The surface this binder covers, on a YokE-like PH domain-containing protein from Sediminispirochaeta, runs along an exposed β-strand edge and takes in a helical patch and several loops. The starting minibinder, 88 residues long, pairs its second strand with that edge and lays two helices against the surrounding surface.

Target sequence: MDGLYLAERLSQLGLYDSFRHRLEYRHLTQVLPSDGELLAASGGVFRGKRWLIFLMSGGWFFVSANPITGLELLSFSDDAVLQLVPKKGLLFGSLLLRLEEKEERISNMNRNAPNAFAAVWSRKAGNS

Starting binder: NFTLESVTEDKNGIITTKFRYPREERIKMSYEQLAYNKPEKVKTRAMLAASQASAEKDEEDIQAFKNMLIDYDQMDEKLIALLAELLS

Computed backbone of the complex, before any changes:
């Protein structure tokens, strides 16, 4: 992904100041796709780890960086998500992902991020 | 610098790509993460204190801030242990 595009899109989403201080930030231009659009983003907890989470034109991308577990990228297409259920909590938001074999939850998201992700995902599913 | 370690796909279609860091980068990143966690713990303690003082905050918010502080402390402990091993 182009670095100027990333910084500008995160600024438009109100996430630049929080994301630029994360260890993951330095790797995003290398591990995220160079094409497509960044549609939604948030921090979160998934599978017991902290991630930066990106919903792009080409699908979902989760990035985690630290010296203990290394650099990790999770990626999947929108088709892998059968149902997406947002929840706005008192302090944090969460996003339930229904997958083929099980349900998994992203927790500790910014309170408004789950609804933003759900809206983007619904538009992508409705347009196909 | 990082290098590709593995690529796996699970039954749900989630692709996991893992990379490793060389020793020098792990040392540098450990110090950077410890430095990052320090101001975040200060912010979280301040928010917890404000939440505890507020009649409008509920116990779920207070517990969430406490959990965040525990998570930061656990990460710091692991980073210190890693540095001790890498610098020995």

All structures and binding outcomes here are computed predictions, and none has been measured. Each design is made from the incumbent, the best design so far, and compared with it.

Here is the call for Y21→S + Y72→D: predicted binding is sharply down. Binder Y21, in the loop after the second strand, hydrogen-bonds to target H27 and rests against H27, G70 and L71. Serine only grazes the last two. Binder Y72 has just a glancing contact with target R50 to lose, so the missing ring at 21 is the likelier cause, though the changes are not separated.

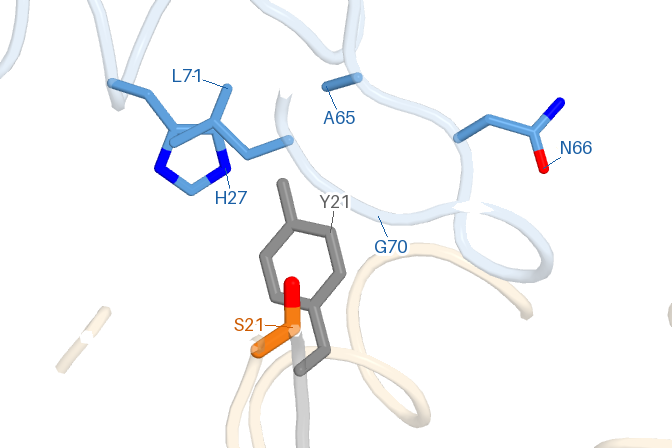
Y21→S beside target H27, G70 and L71, with the old side chain gray, the new one orange and target residues blue. Throughout, dashed lines are the polar contacts of just the one model drawn; the discussion ignores those that don't recur across predictions.

Set against the incumbent, Y21→F + E25→Q + R26→K is predicted to underperform it by far. The changes remove the tyrosine hydroxyl, neutralize a glutamate near target R26, and replace the binder's own R26, which hydrogen-bonds to the backbone of target P67. No reliable bound arrangement emerges, so the damage cannot be assigned to any one change.

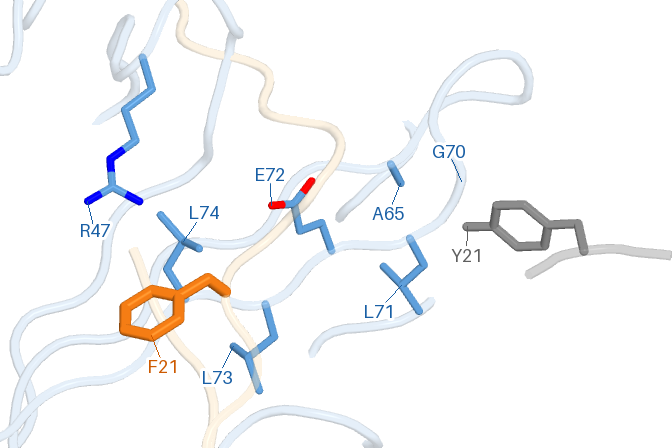
Y21→F, laid onto the earlier design's pose, near target A65, G70 and L71.

As a result of K18→R, predicted affinity holds. Binder K18, on the second strand, lies against target E72, and arginine keeps that contact while adding a salt bridge. The charge pair brings no clear gain, perhaps because water competes for both partners, and lysine stays.

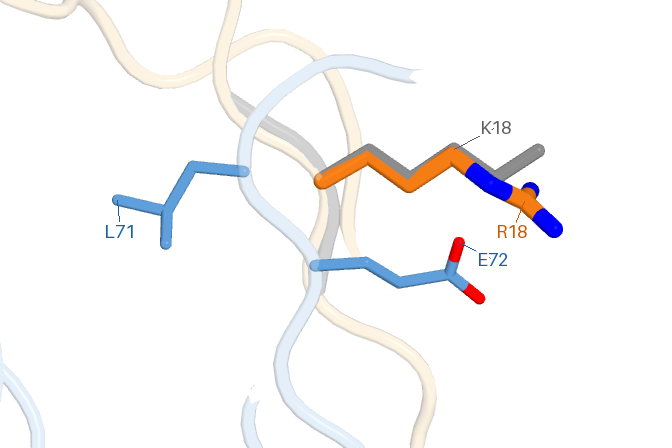
K18→R beside target L71 and E72.

Y21→D: modelled binding deteriorates greatly versus the incumbent. The binder can no longer be placed on the target with confidence. This single change shows that position 21 matters, probably because a short, charged side chain cannot replace a ring covering target H27, G70 and L71.

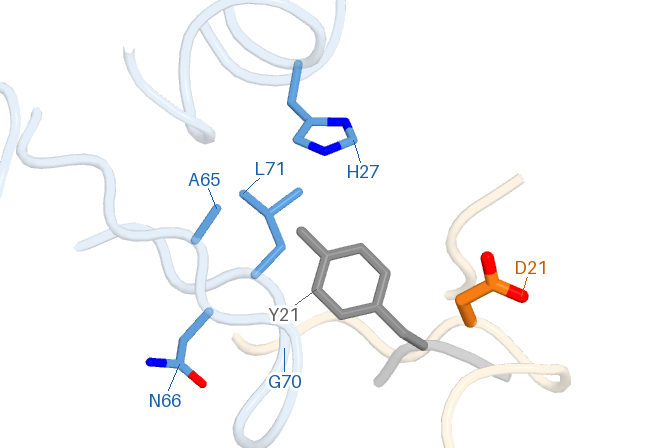
Y21→D with target H27, G70 and L71.

F19→L + D58→A + Y72→R may render the binder far less potent than the incumbent, according to the prediction. On the second strand, leucine keeps both the backbone hydrogen bond and the packing that F19 has with target L71. Binder positions 58 and 72 lose only faint contacts with target L90 and R50. These small differences do not explain so large a drop.

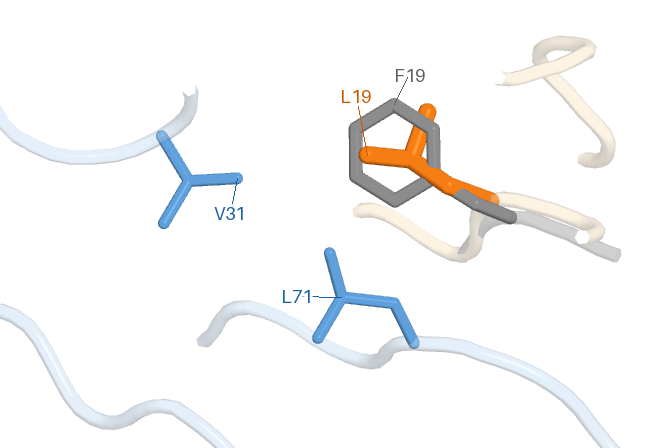
F19→L beside target V31 and L71.

As for F2→Y + E60→A + D61→L, the binder is predicted to end up binding worse. Near its N-terminus, tyrosine still touches target H27 and L71 and now hydrogen-bonds to Q30. In the second helix, position 60 has no lasting contact either way, but leucine gives up the contact of D61 with target L90. Binder K78 and L79 also lose their hold on the target's P67–I68 loop. These losses may outweigh the new hydrogen bond.

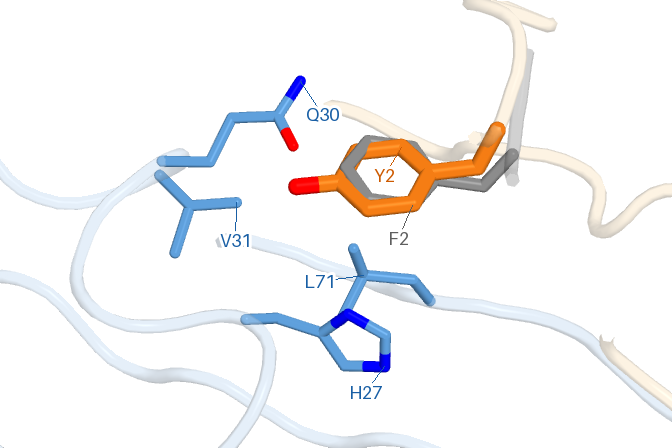
F2→Y among target H27, Q30, V31 and L71.

The call for F19→I + L79→Q + L82→A is that computed binding is far down. Binder L79 and L82, late in the second helix, cover the nonpolar target residues P67 and I68. Glutamine merely brushes target S18 and R50, and alanine makes no stable contact. Uncovering that loop is a plausible cost. Isoleucine at 19 may contribute too, although it stays paired with target L71.

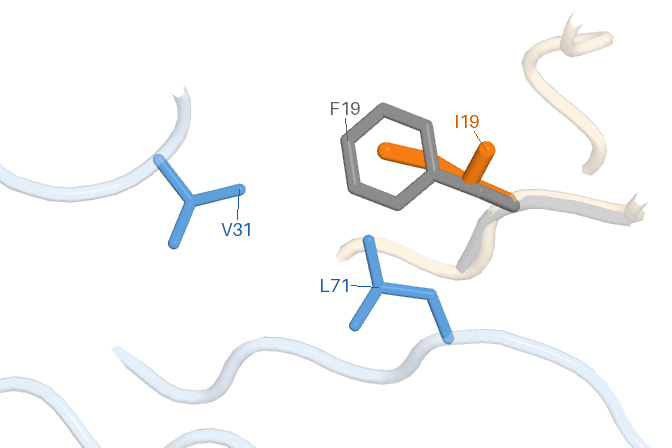
F19→I beside target V31 and L71.

Compared with the incumbent, K11→A + I14→N + E60→M falls far short in predicted binding. In the incumbent, the binder's loop residue K11 leans on target E101, and strand residue I14 sits against target L74 and F76. The new design yields no trustworthy placement. A polar asparagine would suit that hydrophobic patch poorly, but its effect is not isolated.

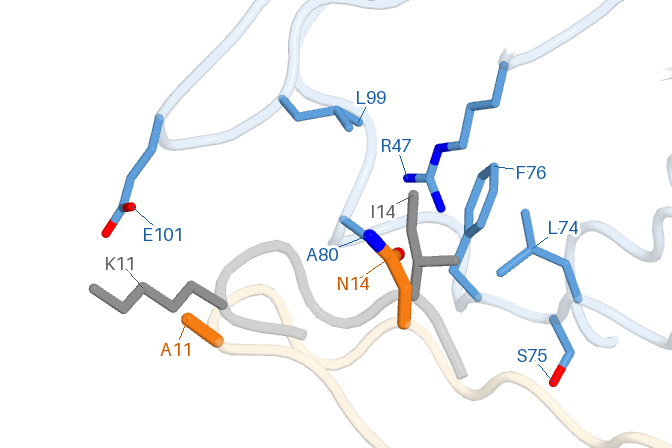
I14→N and K11→A near target L74, F76, L99 and E101.

As a result of M29→W, expected affinity decreases. Binder M29, in the first helix, fits against target N66 and P67. Tryptophan lies instead against target L23, R26 and H27, and binder R26 loses its hydrogen bond to the target P67 backbone. The rigid indole seems too bulky for the place the flexible methionine occupies.

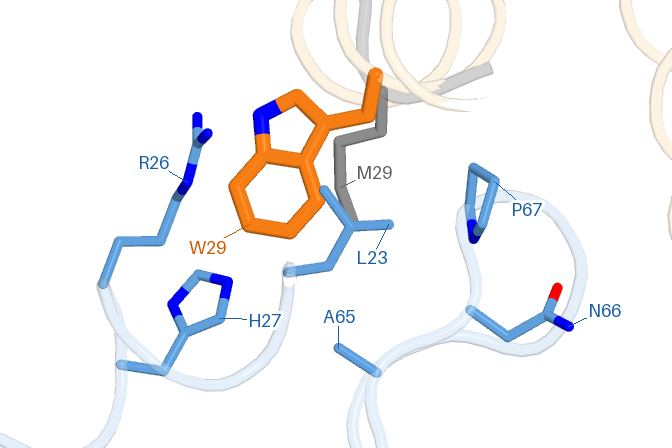
M29→W with target L23, R26, H27, N66 and P67.

I14→H + T16→F + F19→L: predicted binding deteriorates steeply versus the incumbent. All three lie on the binder's pairing strand. Histidine keeps target F76 but trades L74 for A80 and L99, while positions 16 and 19 keep their partners. Nearby, binder D10 loses its salt bridge to target R47, and binder N12 its packing against target L99. A more polar residue at 14 and the lost ring at 19 are both suspects.

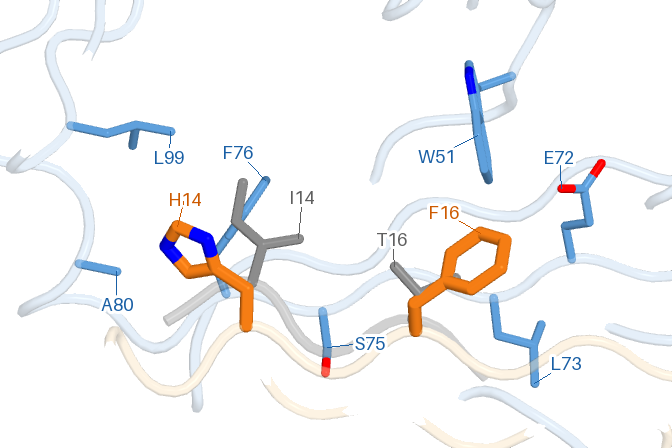
I14→H and T16→F near target E72, F76, A80 and L99.

K11→N + F19→I + S30→R may leave the binder much less potent than the incumbent, as modelled. Asparagine adds a hydrogen bond to target E101, isoleucine stays on target L71, and arginine touches target P67 as serine does. However, binder I19 is again accompanied by two losses seen in the earlier F19→I design: binder F2 leaves target Q30 and L71, and binder R26 loses its hydrogen bond to target P67. The repetition hints that a β-branched residue at 19 shifts how the binder sits.

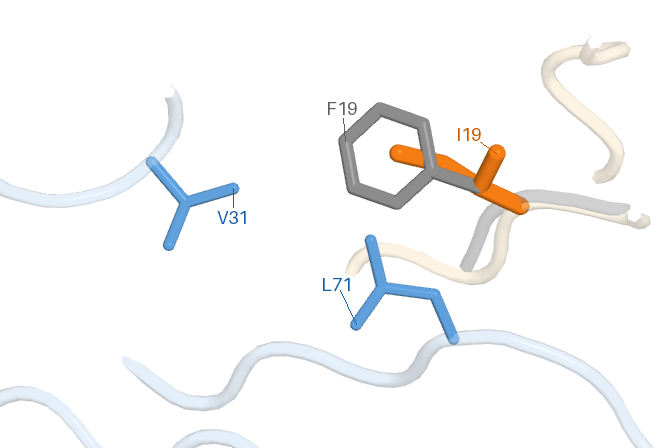
F19→I with target V31 and L71.

As for F2→I, the binder ends up with better predicted binding. Phenylalanine touches target H27, Q30 and L71, whereas isoleucine touches only Q30, and binder E25 gains a salt bridge to target R26. That bridge also appears in several much poorer designs, so the contacts do not fully explain the gain. The smaller side chain may simply fit more easily. F2→I is carried forward in the new incumbent.

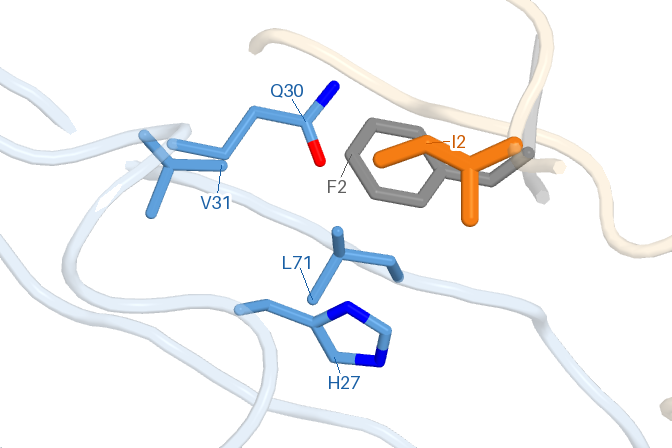
F2→I among target H27, Q30, V31 and L71.

Here is the call for D61→E + A64→Q: predicted binding is up. In the incumbent, binder D61 hydrogen-bonds to the backbone of target L91 and touches F92. Glutamate, one carbon longer, bonds to the backbones of both target L90 and L91 and nestles against them. Binder A64 scarcely reaches target N108, while glutamine hydrogen-bonds to it and meets target F92, as binder M68 now does too. Extra reach from the second helix plausibly helps, though neither change is tested alone. Both are kept.

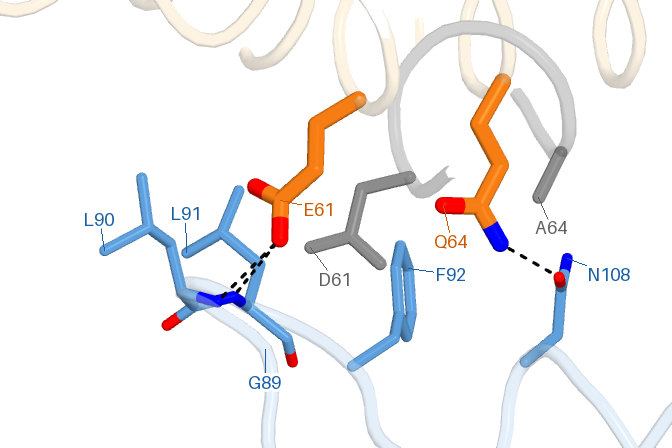
D61→E and A64→Q beside target G89, L90, L91, F92 and N108.

Set against this incumbent, M68→H is predicted to underperform it. The methionine, on the second helix, lies against target F92. Histidine instead contacts and hydrogen-bonds to target N108, and binder D58 loses its contact with target L90. The new polar bond apparently does not repay the disturbance along this loop, and methionine stays.

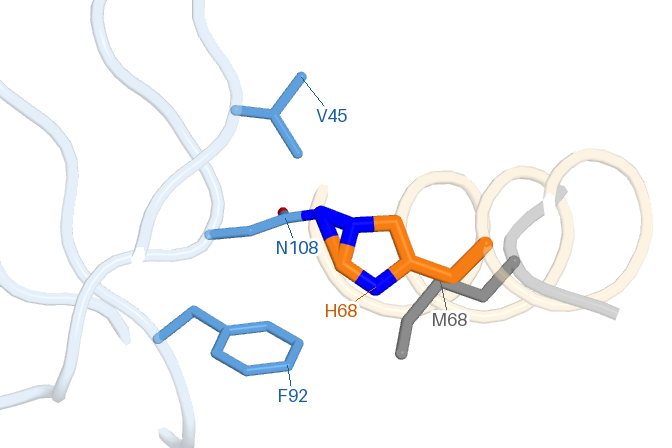
M68→H near target V45, F92 and N108.

As a result of Y21→F + E32→L + F65→L, computed affinity increases. Binder F21 lacks the hydrogen bond to target H27 but still covers H27, G70 and L71, which suggests that the ring is what counts. In the first helix, L32 swaps a salt bridge with target R26 for packing against it and keeps target L23. Binder L65 retains target L91 and F92. Elsewhere, binder I2, T17 and F19 gain contacts with target L71, L73 and V31, respectively, while binder M68 leaves target F92.

All three changes enter the incumbent, and none can claim the gain alone. The earlier poor result with Y21→F may therefore reflect its companions, E25→Q and R26→K, or the different background.

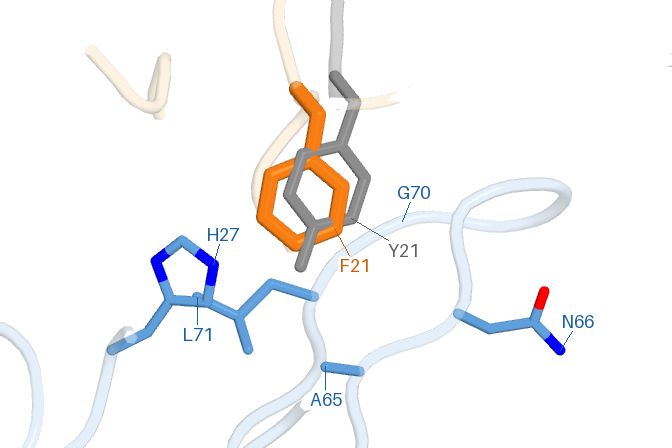
Y21→F beside target H27, G70 and L71.

K18→E + F19→H: modelled binding holds steady versus the incumbent. Glutamate puts a negative charge near target E72. Histidine keeps the backbone bond and packing with target L71 but loses V31. Since arginine at 18 also makes little difference, charge there seems unimportant. Histidine may be tolerated at 19 because it is a flat ring, unlike leucine or isoleucine. Neither change is kept.

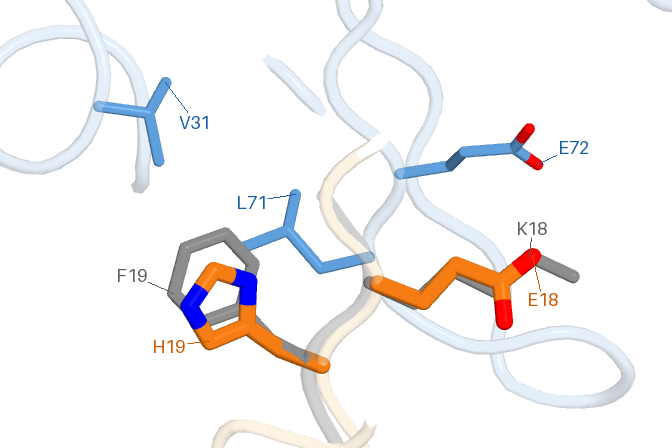
F19→H and K18→E beside target V31, L71 and E72.

I14→L may leave the binder about as potent as the incumbent, by prediction. Leucine keeps target L74 and F76 and also reaches L99, while binder I2, T16 and T17 lose packing against target L71, L74 and L73, respectively. The gain and losses appear to cancel, and isoleucine stays.

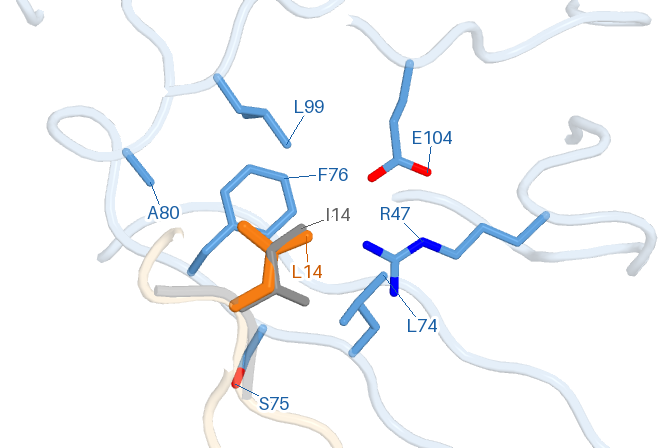
I14→L among target L74, F76 and L99.

The best design overall carries F2→I + Y21→F + E32→L + D61→E + A64→Q + F65→L. It is predicted to bind far better than the starting design, and its interface is modelled with confidence.

Final binder: NITLESVTEDKNGIITTKFRFPREERIKMSYLQLAYNKPEKVKTRAMLAASQASAEKDEEEIQQLKNMLIDYDQMDEKLIALLAELLS

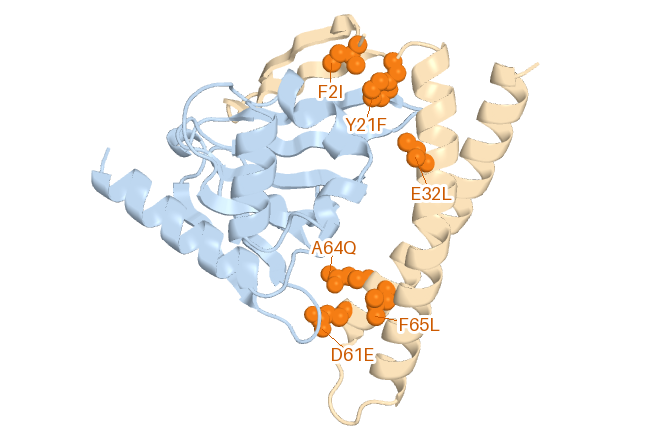
The whole final complex, with the target pale blue, the binder pale orange and side chains that differ from the start as orange spheres.

On this target, the predictions favor a binder strand whose positions 15, 17 and 19 pair through the backbone with target S75, L73 and L71. Pairing alone seems insufficient, since the bond at 19 survives in several poor designs. The favored side chains are isoleucine or leucine at 14, over target L74 and F76, a flat ring at 19, and an aromatic ring at 21, over target H27, G70 and L71, with no need for a hydroxyl. Isoleucine is preferred to phenylalanine at binder position 2, and position 18 appears to accept either charge.

From the first helix, the predictions favor keeping binder R26 and M29 at target P67, and the best design sets binder E25 and L32 against target R26. From the second, they favor long polar side chains at 61 and 64, reaching the target's L90–F92 backbone and N108, with nonpolar residues at 65 for target L91 and F92 and at 79 and 82 for target P67 and I68.

The clearest things to avoid, each predicted to weaken binding on its own, are aspartate at binder position 21, tryptophan at 29 and histidine at 68. With less certainty, because they come with other changes, the predictions also disfavor serine at 21, polar residues at 14, leucine or isoleucine at 19, and small or polar replacements for the leucines at 79 and 82.